# Reading a nanobody interface, one edit at a time

The target is a LytTR family DNA-binding domain-containing protein from Chitinophagaceae, and the binder is a nanobody.

Target sequence: MRPPFFIWQDRVLKKIQPEDVIAISSEKNYIKIFVTGNGYYLVRSTLTAALKKLPSDLIKRVHNRLAVSVNYADYIAKDHLQIEGGENPLPISRLHYRAFINSLNIIGGDDSGKKRNSRK

Starting nanobody sequence: QVQLVESGGGLVQAGGSLRLSCAASGYTSSLSEIGWYRQAPGKERELVAGIEISFGLTYYADSVKGRFTISRDNAKNTVYLQMNSLKPEDTAVYYCAAMLEGSTSPNYWGQGTQVTVSS

Predicted structure:
């Protein structure tokens, strides 16, 4: 079980479980922390600073302005991923792609469509 | 300098569906989010749903989750609200709203479209 983290909301600390985080986007001086229940919290921070406080095995950077929870990344392609229940694919930047993919638990290679339908 | 035009409101029976559209025009390159708010008579305007423009992340009020879906057509700067399983409690004026980058509340509002759900 991962420890919770806290964010300031209206001068009060709000507890958040890392497992409830779906994605984090940044824009100017703020991050938007999207959580289960289809809401988000607005926090004055950089994405880099926030990620230092979050479990790196769960919340992973995929873009200069975007991080995603691997718990909610359903399909992952070279330049985008699909969030469970999401409408639109999210981008994966070329700069972050290799580090992101190398951080995942992947069974087998990418070379294939190899299929055991007959003789070997 | 941004204009928002809603359409698609009307009268519908409970259990029915409506689809609202919001066309954004003008200087839209600085918009951060577009969404829908509603106001029933005698109540405060409340968030219904929103979509973040950069990545298309969506969010909903608890009262509409599972029934309403927000989506967009980036080629047209048009945002849609599909409203299914409508209830009399959904009766309100629905407003499109847009938020500029760096803002914490909407900067632009449409004129509203009436949605009436009869029992």
């Amino acid at each position: 079980m991962r420890p919770p983290f806290f964010i300031w909301q209206d001068r009060v600390l709000k507890k958040i479980q890392p497992e409830d985080v779906i994605a984090i986007s940044s824009e100017k001086n703020y991050i938007k922390i999207f959580v289960t229940g289809n809401g988000y919290y607005l926090v004055r921070s950089t994405l880099t600073a926030a990620l230092k406080k979050l479990p790196s095995d769960l919340i992973k950077r995929v873009h200069n302005r975007l991080a995603v929870s691997v718990n909610y990344a359903d399909y992952i392609a070279k330049d985008h991923l699909q969030i469970e229940g999401g409408e639109n694919p999210l981008p994966i930047s070329r700069l972050h792609y290799r580090a992101f993919i190398n951080s995942l638990n992947i069974i087998g290679g990418d070379d294939s469509g190899k299929k055991r339908n007959s003789r070997k | 300098q941004v204009q928002l035009v809603e359409s698609g409101g009307g009268l519908v029976q409970a259990g029915g569906s409506l689809r609202l559209s919001c066309a954004a025009s003008g200087y839209t390159s600085s918009l951060s989010e577009i969404g829908w708010y509603r106001q029933a008579p005698g109540k405060e305007r409340e968030l219904v749903a929103g979509i973040e423009i950069s990545f298309g992340l969506t969010y909903y009020a608890d009262s509409v989750k599972g029934r309403f879906t927000i989506s967009r057509d980036n080629a047209k700067n048009t945002v849609y609200l599909q409203m299914n399983s409508l209830k009399p409690e959904d009766t309100a004026v629905y407003y499109c709203a847009a938020m500029l980058e760096g803002s914490t509340s909407p900067n632009y509002w449409g004129q509203g479209t009436q949605v009436t759900v009869s029992s």

Every structure and outcome below is computed, not measured in an experiment. Residues are numbered sequentially along each chain, not by an antibody scheme.

## Round 1: Leu57 to Ile

Hypothetically, would changing the binder's Leu57 to Ile make it worse at binding the target, or better?

Result: Worse, by prediction, so the starting design remains the best design so far. Leu57 sits in CDR2, where its greasy side chain lies against the target's Ala23, Phe34 and Leu90. Ile57 still reaches Phe34 and Leu90 but loses Ala23. Elsewhere, the binder's Ser32 drops its hydrogen bonds to the target's Glu27 and Lys32. Ile is just as greasy as Leu, so the likely problem is shape: its branch sits closer to the backbone and seems to fill this patch less well.

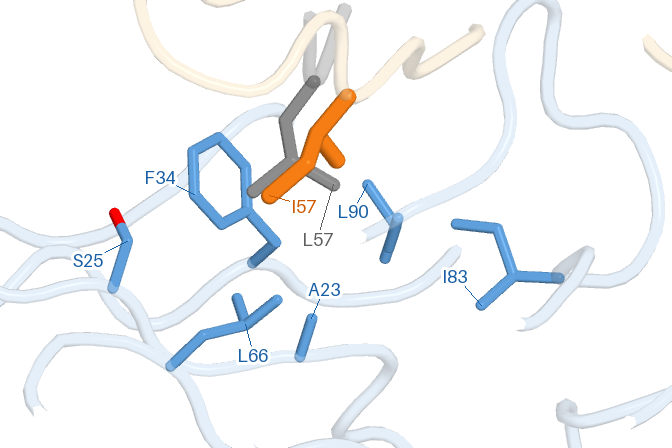
Leu57 to Ile, with the old side chain in gray, the new one in orange and target residues including Ala23, Phe34 and Leu90 in blue. Only one of the repeated predictions is pictured each time, with dashes for its possible hydrogen bonds; the text follows the consensus of the predictions, so the two can differ.

## Round 2: Ser32 to His

Does swapping the binder's Ser32 for His weaken or strengthen binding to the target?

Result: It weakens binding, the model predicts, and the starting design stays in front. Ser32, in CDR1, hydrogen-bonds to both Glu27 and Lys32 of the target. His32 keeps the bond to Glu27 and lies against that residue, but the link to Lys32 is gone. The binder's Glu52 also ends up near Glu27, negative beside negative. A plausible reading is that the larger ring cannot serve both target residues as the small hydroxyl does.

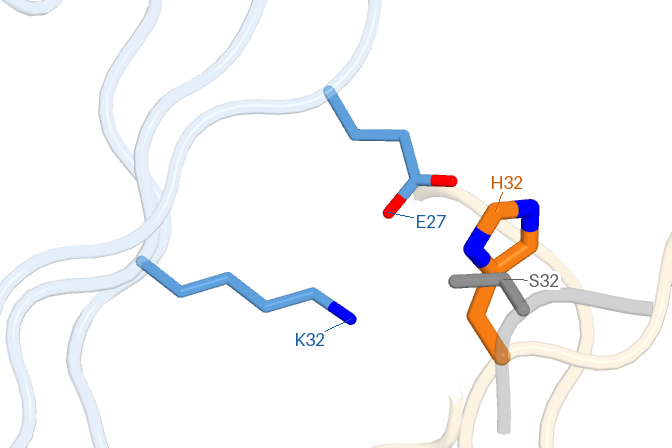
Ser32 to His, shown with the target's Glu27 and Lys32.

## Round 3: Ile51 to Trp

Predict the outcome of Ile51 to Trp on complex formation with the target.

Result: Complex formation is predicted to be disfavoured, and the starting design is kept. Ile51 is a CDR2 residue that only grazes the target's Asn88. Trp51 makes fuller contact, lying against both Glu87 and Asn88, yet Ser32 loses its hydrogen bonds to Glu27 and Lys32. The new contact is with polar and charged neighbours, which probably give a large aromatic ring little in return for the space it takes.

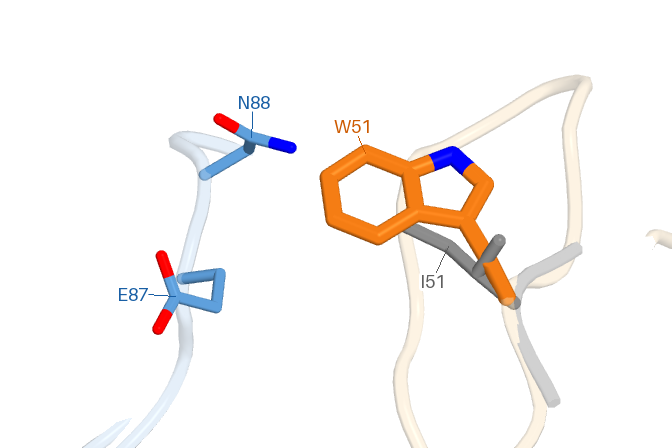
Ile51 to Trp, shown with the target's Glu87 and Asn88.

## Round 4: Glu101 to Gly with Gly102 to Leu

Can you tell me, please, whether binding to the target gets worse or better with the variant that carries Glu101 to Gly and Gly102 to Leu?

Result: Worse, most likely, by the model's reckoning; the starting design still leads. Both residues are in CDR3. Glu101 lies along the target's Glu27 and Lys28, an awkward neighbour and a welcome one for a negative charge. Gly101 has no side chain to offer either. Leu102 gains contact with Glu27, Tyr30 and Leu42, where Gly102 had made only passing contact. Ser32 again loses its hydrogen bonds to Glu27 and Lys32. The edits came together, so the blame can't be divided between them.

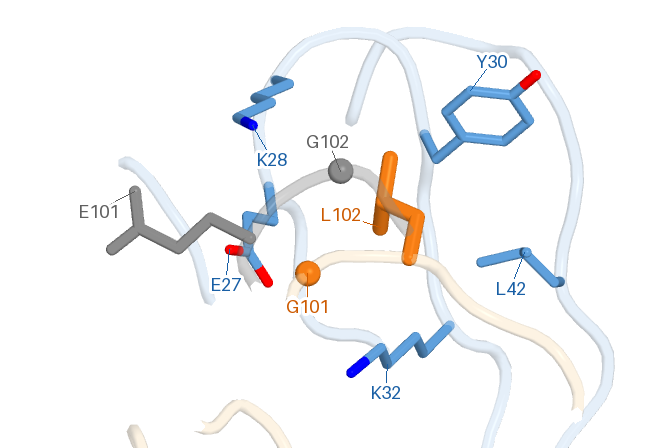
Glu101 to Gly and Gly102 to Leu, shown with the target's Glu27, Lys28, Tyr30, Lys32 and Leu42.

## Round 5: Leu57 to Phe with Gly102 to Leu

Hypothetically, would Leu57 to Phe together with Gly102 to Leu make this binder worse at binding the target, or better?

Result: Much worse, according to the prediction, so the starting design carries on. Phe57 holds every contact Leu57 had and adds the target's Ile22, while Leu102 settles against Tyr30. The polar side of the interface suffers, though: Ser32 loses both hydrogen bonds, and the binder's Glu33 loses its salt bridge with Lys32. Perhaps the bulkier side chains shift the binder enough to break these links, but the pair can't show which edit matters more.

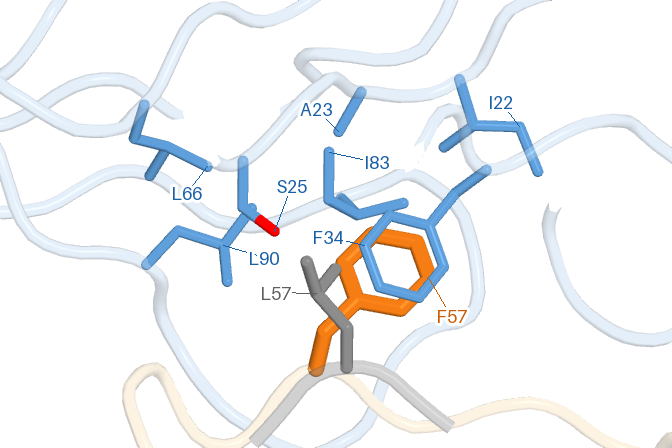
Leu57 to Phe, shown with target residues including Ile22, Ala23, Phe34 and Leu90.

## Round 6: Ser32 to Ala

Does Ser32 to Ala weaken or strengthen binding to the target?

Result: It weakens binding by a wide margin in the model, and the starting design is retained. This edit does little more than remove the hydroxyl from Ser32. Both hydrogen bonds, to Glu27 and Lys32, disappear, leaving only a light touch on Lys32. Since nothing else changes, the round isolates the position: the hydroxyl itself appears to matter, because Ala cannot hydrogen-bond through its side chain.

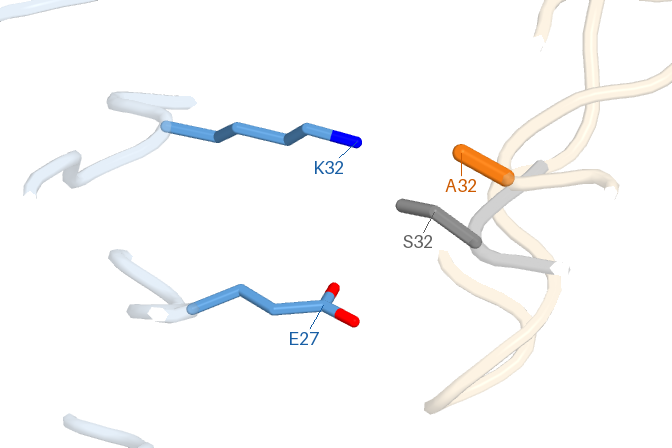
Ser32 to Ala, shown with the target's Glu27 and Lys32.

## Round 7: Glu52 to Ala with Leu57 to Ala

Predict the outcome of combining Glu52 to Ala and Leu57 to Ala on complex formation with the target.

Result: Complex formation is predicted to be strongly disfavoured, and the starting design stays the best so far. Both residues belong to CDR2 and meet at the target's Phe34, with Leu57 also covering Ala23 and Leu90. The model can't settle on where this variant sits, so there are no new contacts to read. Trimming both side chains probably strips away too much of the surface that covers Phe34, though their shares can't be separated.

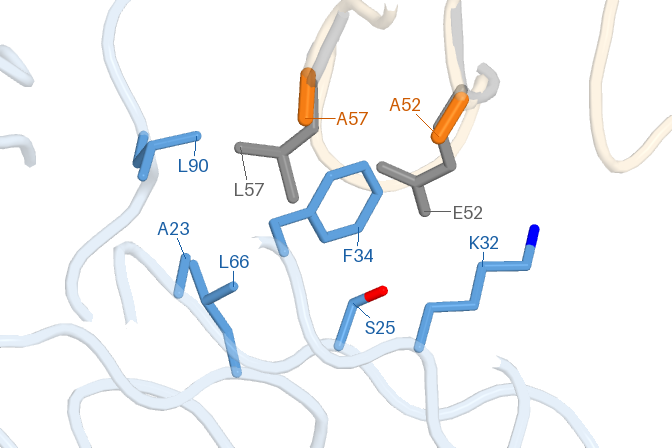
Glu52 to Ala and Leu57 to Ala, laid onto the earlier design's pose, with target residues including Ala23, Phe34 and Leu90.

## Round 8: Leu57 to Gln with Gly102 to Phe

Can you tell me, please, whether binding gets worse or better when Leu57 becomes Gln and Gly102 becomes Phe?

Result: Far worse, most likely, as the model sees it, and the starting design is still the one to beat. Again the model finds no placement it trusts, so the variant's contacts are unknown. What is known is the setting: Leu57 faces Ala23, Phe34 and Leu90, a greasy patch where a polar Gln is probably a poor guest. Phe102 may add trouble of its own, and this round can't tell.

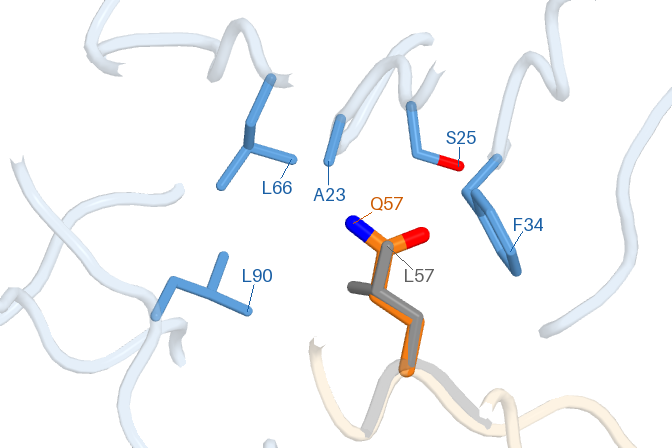
Leu57 to Gln, laid onto the earlier design's pose, with target residues including Ala23, Phe34 and Leu90.

## Round 9: Ser32 to Gly with Glu101 to Asp

Hypothetically, would Ser32 to Gly plus Glu101 to Asp make this binder worse at binding the target, or better?

Result: Worse, in the model's view, so the starting design continues. Gly32 loses the hydrogen bonds to Glu27 and Lys32. Asp101 compensates on paper, with a salt bridge to Lys32 and a hydrogen bond to Tyr30, and the binder's Glu52 also forms a salt bridge with Lys32. Meanwhile Glu33 gives up its own. The negative charges seem to be trading places around one lysine, while Asp101 and Glu52 both sit near the like-charged Glu27.

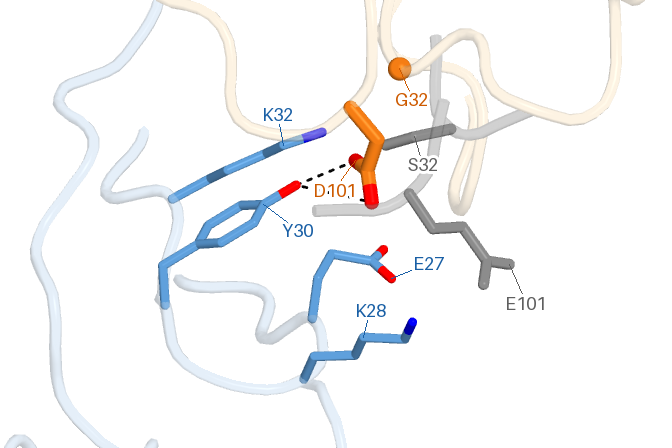
Ser32 to Gly and Glu101 to Asp, shown with the target's Glu27, Lys28, Tyr30 and Lys32.

## Round 10: Glu52 to Gln with Ser103 to Arg

Does the pairing of Glu52 to Gln and Ser103 to Arg weaken or strengthen binding to the target?

Result: It strengthens binding, the model predicts, and this variant becomes the best design so far. In CDR2, Gln52 still lies against the target's Phe34 and now hydrogen-bonds to Ser25 and Glu27. In CDR3, Ser103 had no steady contact, while Arg103 lightly touches Tyr40 and Leu42. Gln is nearly the same size as Glu but neutral, which probably suits a spot close to Glu27. The credit remains shared between the edits.

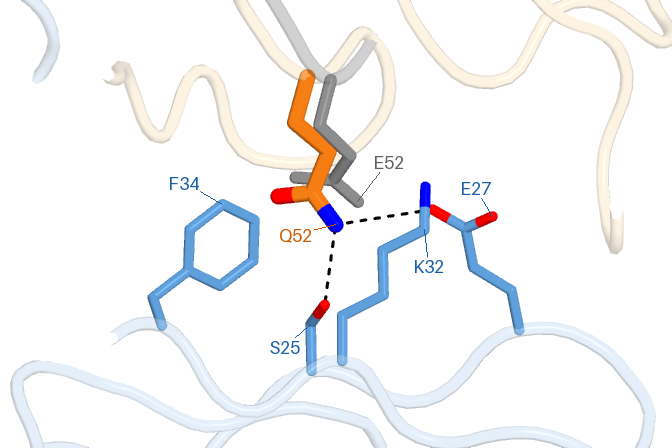
Glu52 to Gln, shown with the target's Ser25, Glu27, Lys32 and Phe34.

## Round 11: Ser54 to Asn with Glu101 to Arg

Predict the outcome of Ser54 to Asn and Glu101 to Arg, made together, on complex formation with the target.

Result: Complex formation is predicted to be strongly disfavoured, and the round 10 design is kept. There, Glu101 forms a salt bridge with the target's Lys28. Arg101 loses it and rests against Glu27 instead. Asn54, in CDR2, has no steady contact, where Ser54 had brushed Glu27 and Arg65. Ser32 also loses its bond to Lys32, and Gln52 its bond to Glu27. Placing a positive charge in a lysine's neighbourhood is a likely part of the cost.

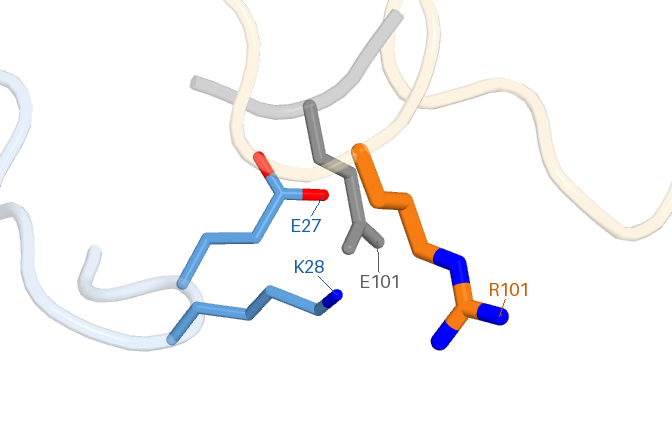
Glu101 to Arg, shown with the target's Glu27 and Lys28.

## Round 12: Ser54 to Glu with Met99 to Ile

Can you tell me, please, whether binding gets worse or better with Ser54 to Glu and Met99 to Ile?

Result: Better, most likely, by prediction, and this becomes the new best design. Glu54, in CDR2, forms a salt bridge with the target's Arg65, which Ser54 had only brushed. Ile99, in CDR3, gives up a faint contact with Tyr40. Elsewhere, Gly56's backbone hydrogen-bonds to Asn88 and Thr104 meets Leu42, while Gln52 lets go of Glu27. The opposite charges at Glu54 and Arg65 offer the clearest explanation, but Ile99 can't be ruled out as a contributor.

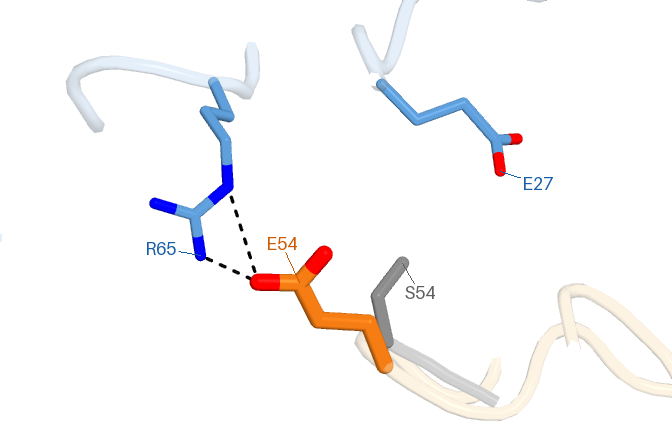
Ser54 to Glu, shown with the target's Glu27 and Arg65.

## Round 13: Ser32 to Thr with Phe55 to Ile

Hypothetically, would Ser32 to Thr and Phe55 to Ile make this binder worse at binding the target, or better?

Result: Much worse, the model suggests, so the round 12 design stays. Phe55, in CDR2, spreads over the target's Ser25, His63, Arg65, Leu66 and Pro91. Ile55 reaches only Leu66 and Pro91, probably because it is smaller and lacks the flat ring. Thr32 keeps the hydrogen bond to Glu27 but not the one to Lys32, and Glu101 loses its salt bridge with Lys28. The two edits share the blame.

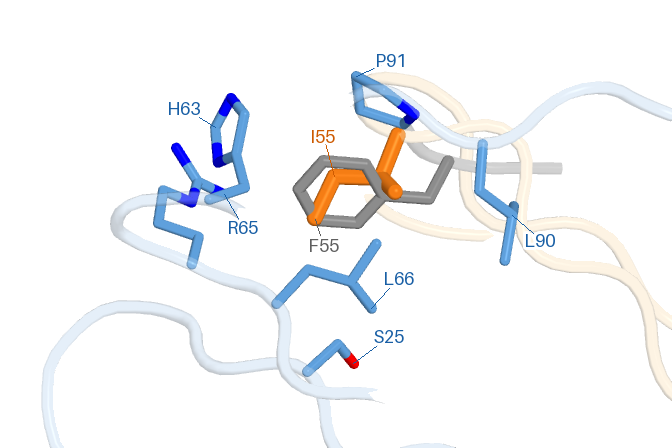
Phe55 to Ile, shown with the target's Ser25, His63, Arg65, Leu66, Leu90 and Pro91.

## Round 14: Glu33 to Asp with Gly56 to Asp

Does combining Glu33 to Asp with Gly56 to Asp weaken or strengthen binding to the target?

Result: Neither; predicted binding is about steady, and the round 12 design is carried forward. Asp33, in CDR1, keeps the salt bridge with Lys32 and the contact with Tyr40, but loses the hydrogen bond to Tyr40 and sits near Glu27. Asp56, in CDR2, keeps its backbone hydrogen bond to Asn88. Nearby, Thr58 gains a hydrogen bond to Glu87's backbone, while Ser32 and Gln52 lose theirs to Glu27 and Ser25. Gains and losses seem to cancel out.

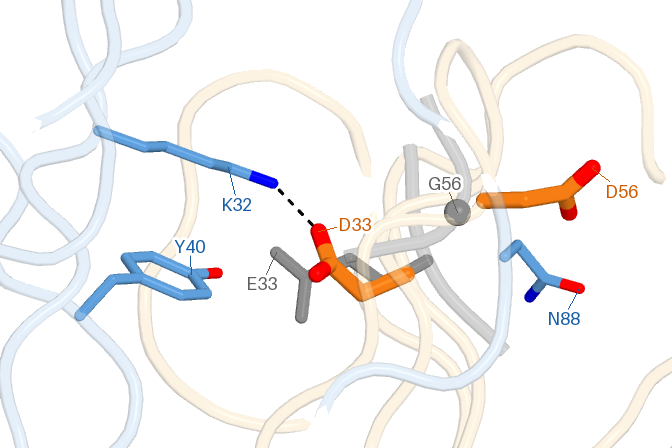
Glu33 to Asp and Gly56 to Asp, shown with the target's Lys32, Tyr40 and Asn88.

## Round 15: Thr58 to Ile with Arg103 to Leu

Predict the outcome of Thr58 to Ile and Arg103 to Leu on complex formation with the target.

Result: Complex formation is predicted to be strongly disfavoured, leaving the round 12 design in place. Ile58, in CDR2, lies against the target's Glu87, a charged residue that gains little from a greasy partner. Leu103 loses the light contacts Arg103 had with Lys32, Tyr40 and Leu42. Ser32 also loses its bond to Lys32, and Gln52 its bond to Ser25. These changes fit a weaker interface but don't show which edit does more harm.

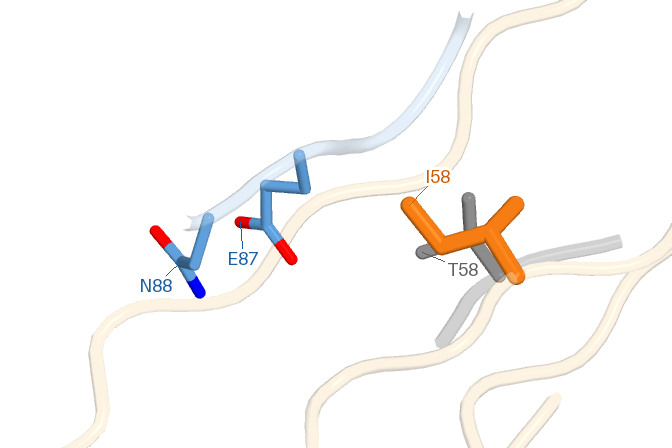
Thr58 to Ile, shown with the target's Glu87 and Asn88.

## Round 16: Thr104 to Ala

Can you tell me, please, whether binding to the target gets worse or better with the Thr104 to Ala variant?

Result: Better, most likely, in the model, and this is the new best design. Thr104, in CDR3, touches the target's Leu42. Ala104 touches both Leu42 and Tyr40, and Arg103's backbone gains a hydrogen bond to Lys32, as does Tyr60's side chain to Glu87. Glu101 loses its salt bridge with Lys28, evidently an affordable loss here. With a single edit, the credit belongs to Ala104: a smaller, less polar side chain probably allows a closer fit.

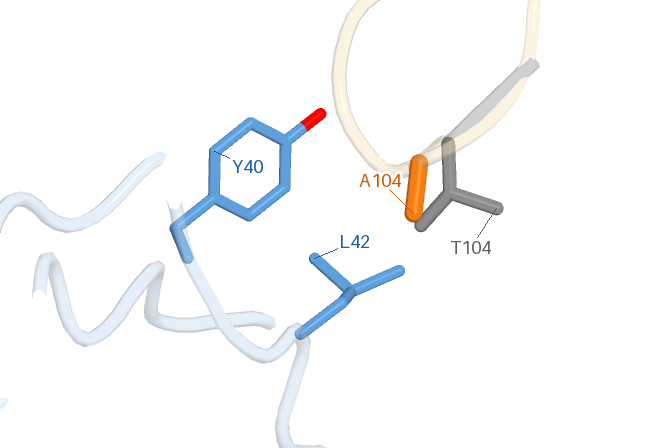
Thr104 to Ala, shown with the target's Tyr40 and Leu42.

## Round 17: Ser32 to Arg with Phe55 to Ile

Hypothetically, would Ser32 to Arg and Phe55 to Ile make this binder worse at binding the target, or better?

Result: Much worse, by prediction, so the round 16 design stands. Arg32 gains a salt bridge with Glu27, but loses the bond to Lys32 and sits near Arg65, another positive charge. Ile55 loses Ser25 and His63. Glu33 also lets go of Tyr40. One new salt bridge apparently can't pay for all this, though the edits' shares stay mixed.

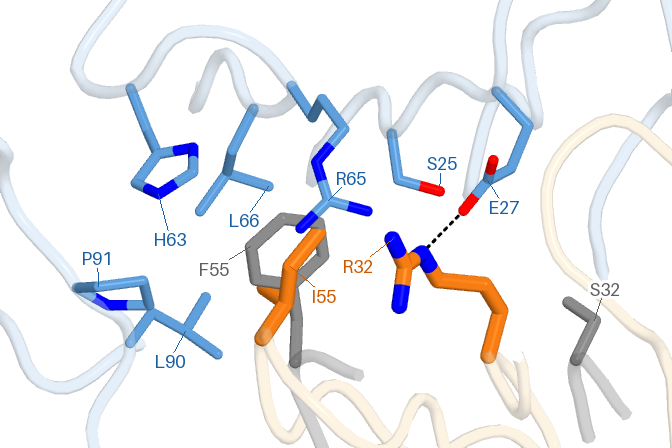
Ser32 to Arg and Phe55 to Ile, shown with target residues including Glu27, His63, Arg65, Leu66 and Pro91.

## The final design

The round 16 design finishes as the overall best, predicted to bind far better than the start. It carries Glu52 to Gln, Ser54 to Glu, Met99 to Ile, Ser103 to Arg and Thr104 to Ala.

Final nanobody sequence: QVQLVESGGGLVQAGGSLRLSCAASGYTSSLSEIGWYRQAPGKERELVAGIQIEFGLTYYADSVKGRFTISRDNAKNTVYLQMNSLKPEDTAVYYCAAILEGRASPNYWGQGTQVTVSS

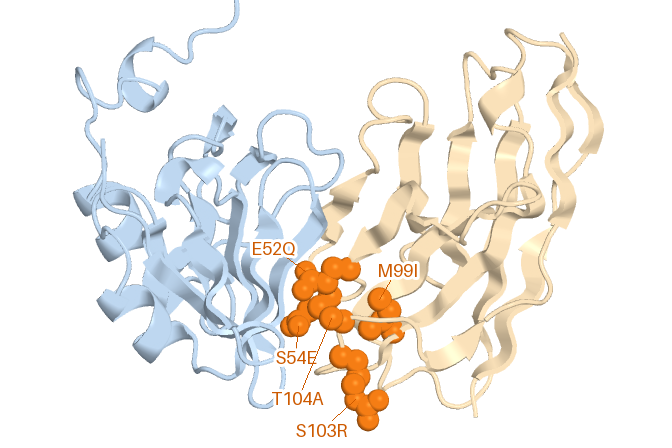
The whole final complex, with the target in pale blue, the binder in pale orange and the side chains that differ from the start as orange spheres.

## What this target wants from a binder

The predictions favor a greasy CDR2 core. Leu57 suits Ala23, Phe34 and Leu90: Ile alone is worse, and Phe, Ala and Gln all fail in company. Phe55 covers the patch around His63, Leu66 and Pro91, and both variants with Ile there fall far behind.

Around that core, polar matches matter. Position 32 favors a small Ser that can hydrogen-bond to Glu27 and Lys32; every replacement loses the Lys32 bond and scores worse, with His and Ala tested alone. Position 33 wants a negative charge for Lys32, and Asp seems tolerable. Gln at 52 and Glu at 54, facing Arg65, both arrive in winning pairs, so their credit is provisional. At 101, Gly, Asp and Arg all appear in losing pairs, which makes Glu the safer choice.

In CDR3, a small Ala at 104 is favored on its own evidence. The predictions advise against Trp at 51 and, less certainly, against bulk at 102 or Ile at 58.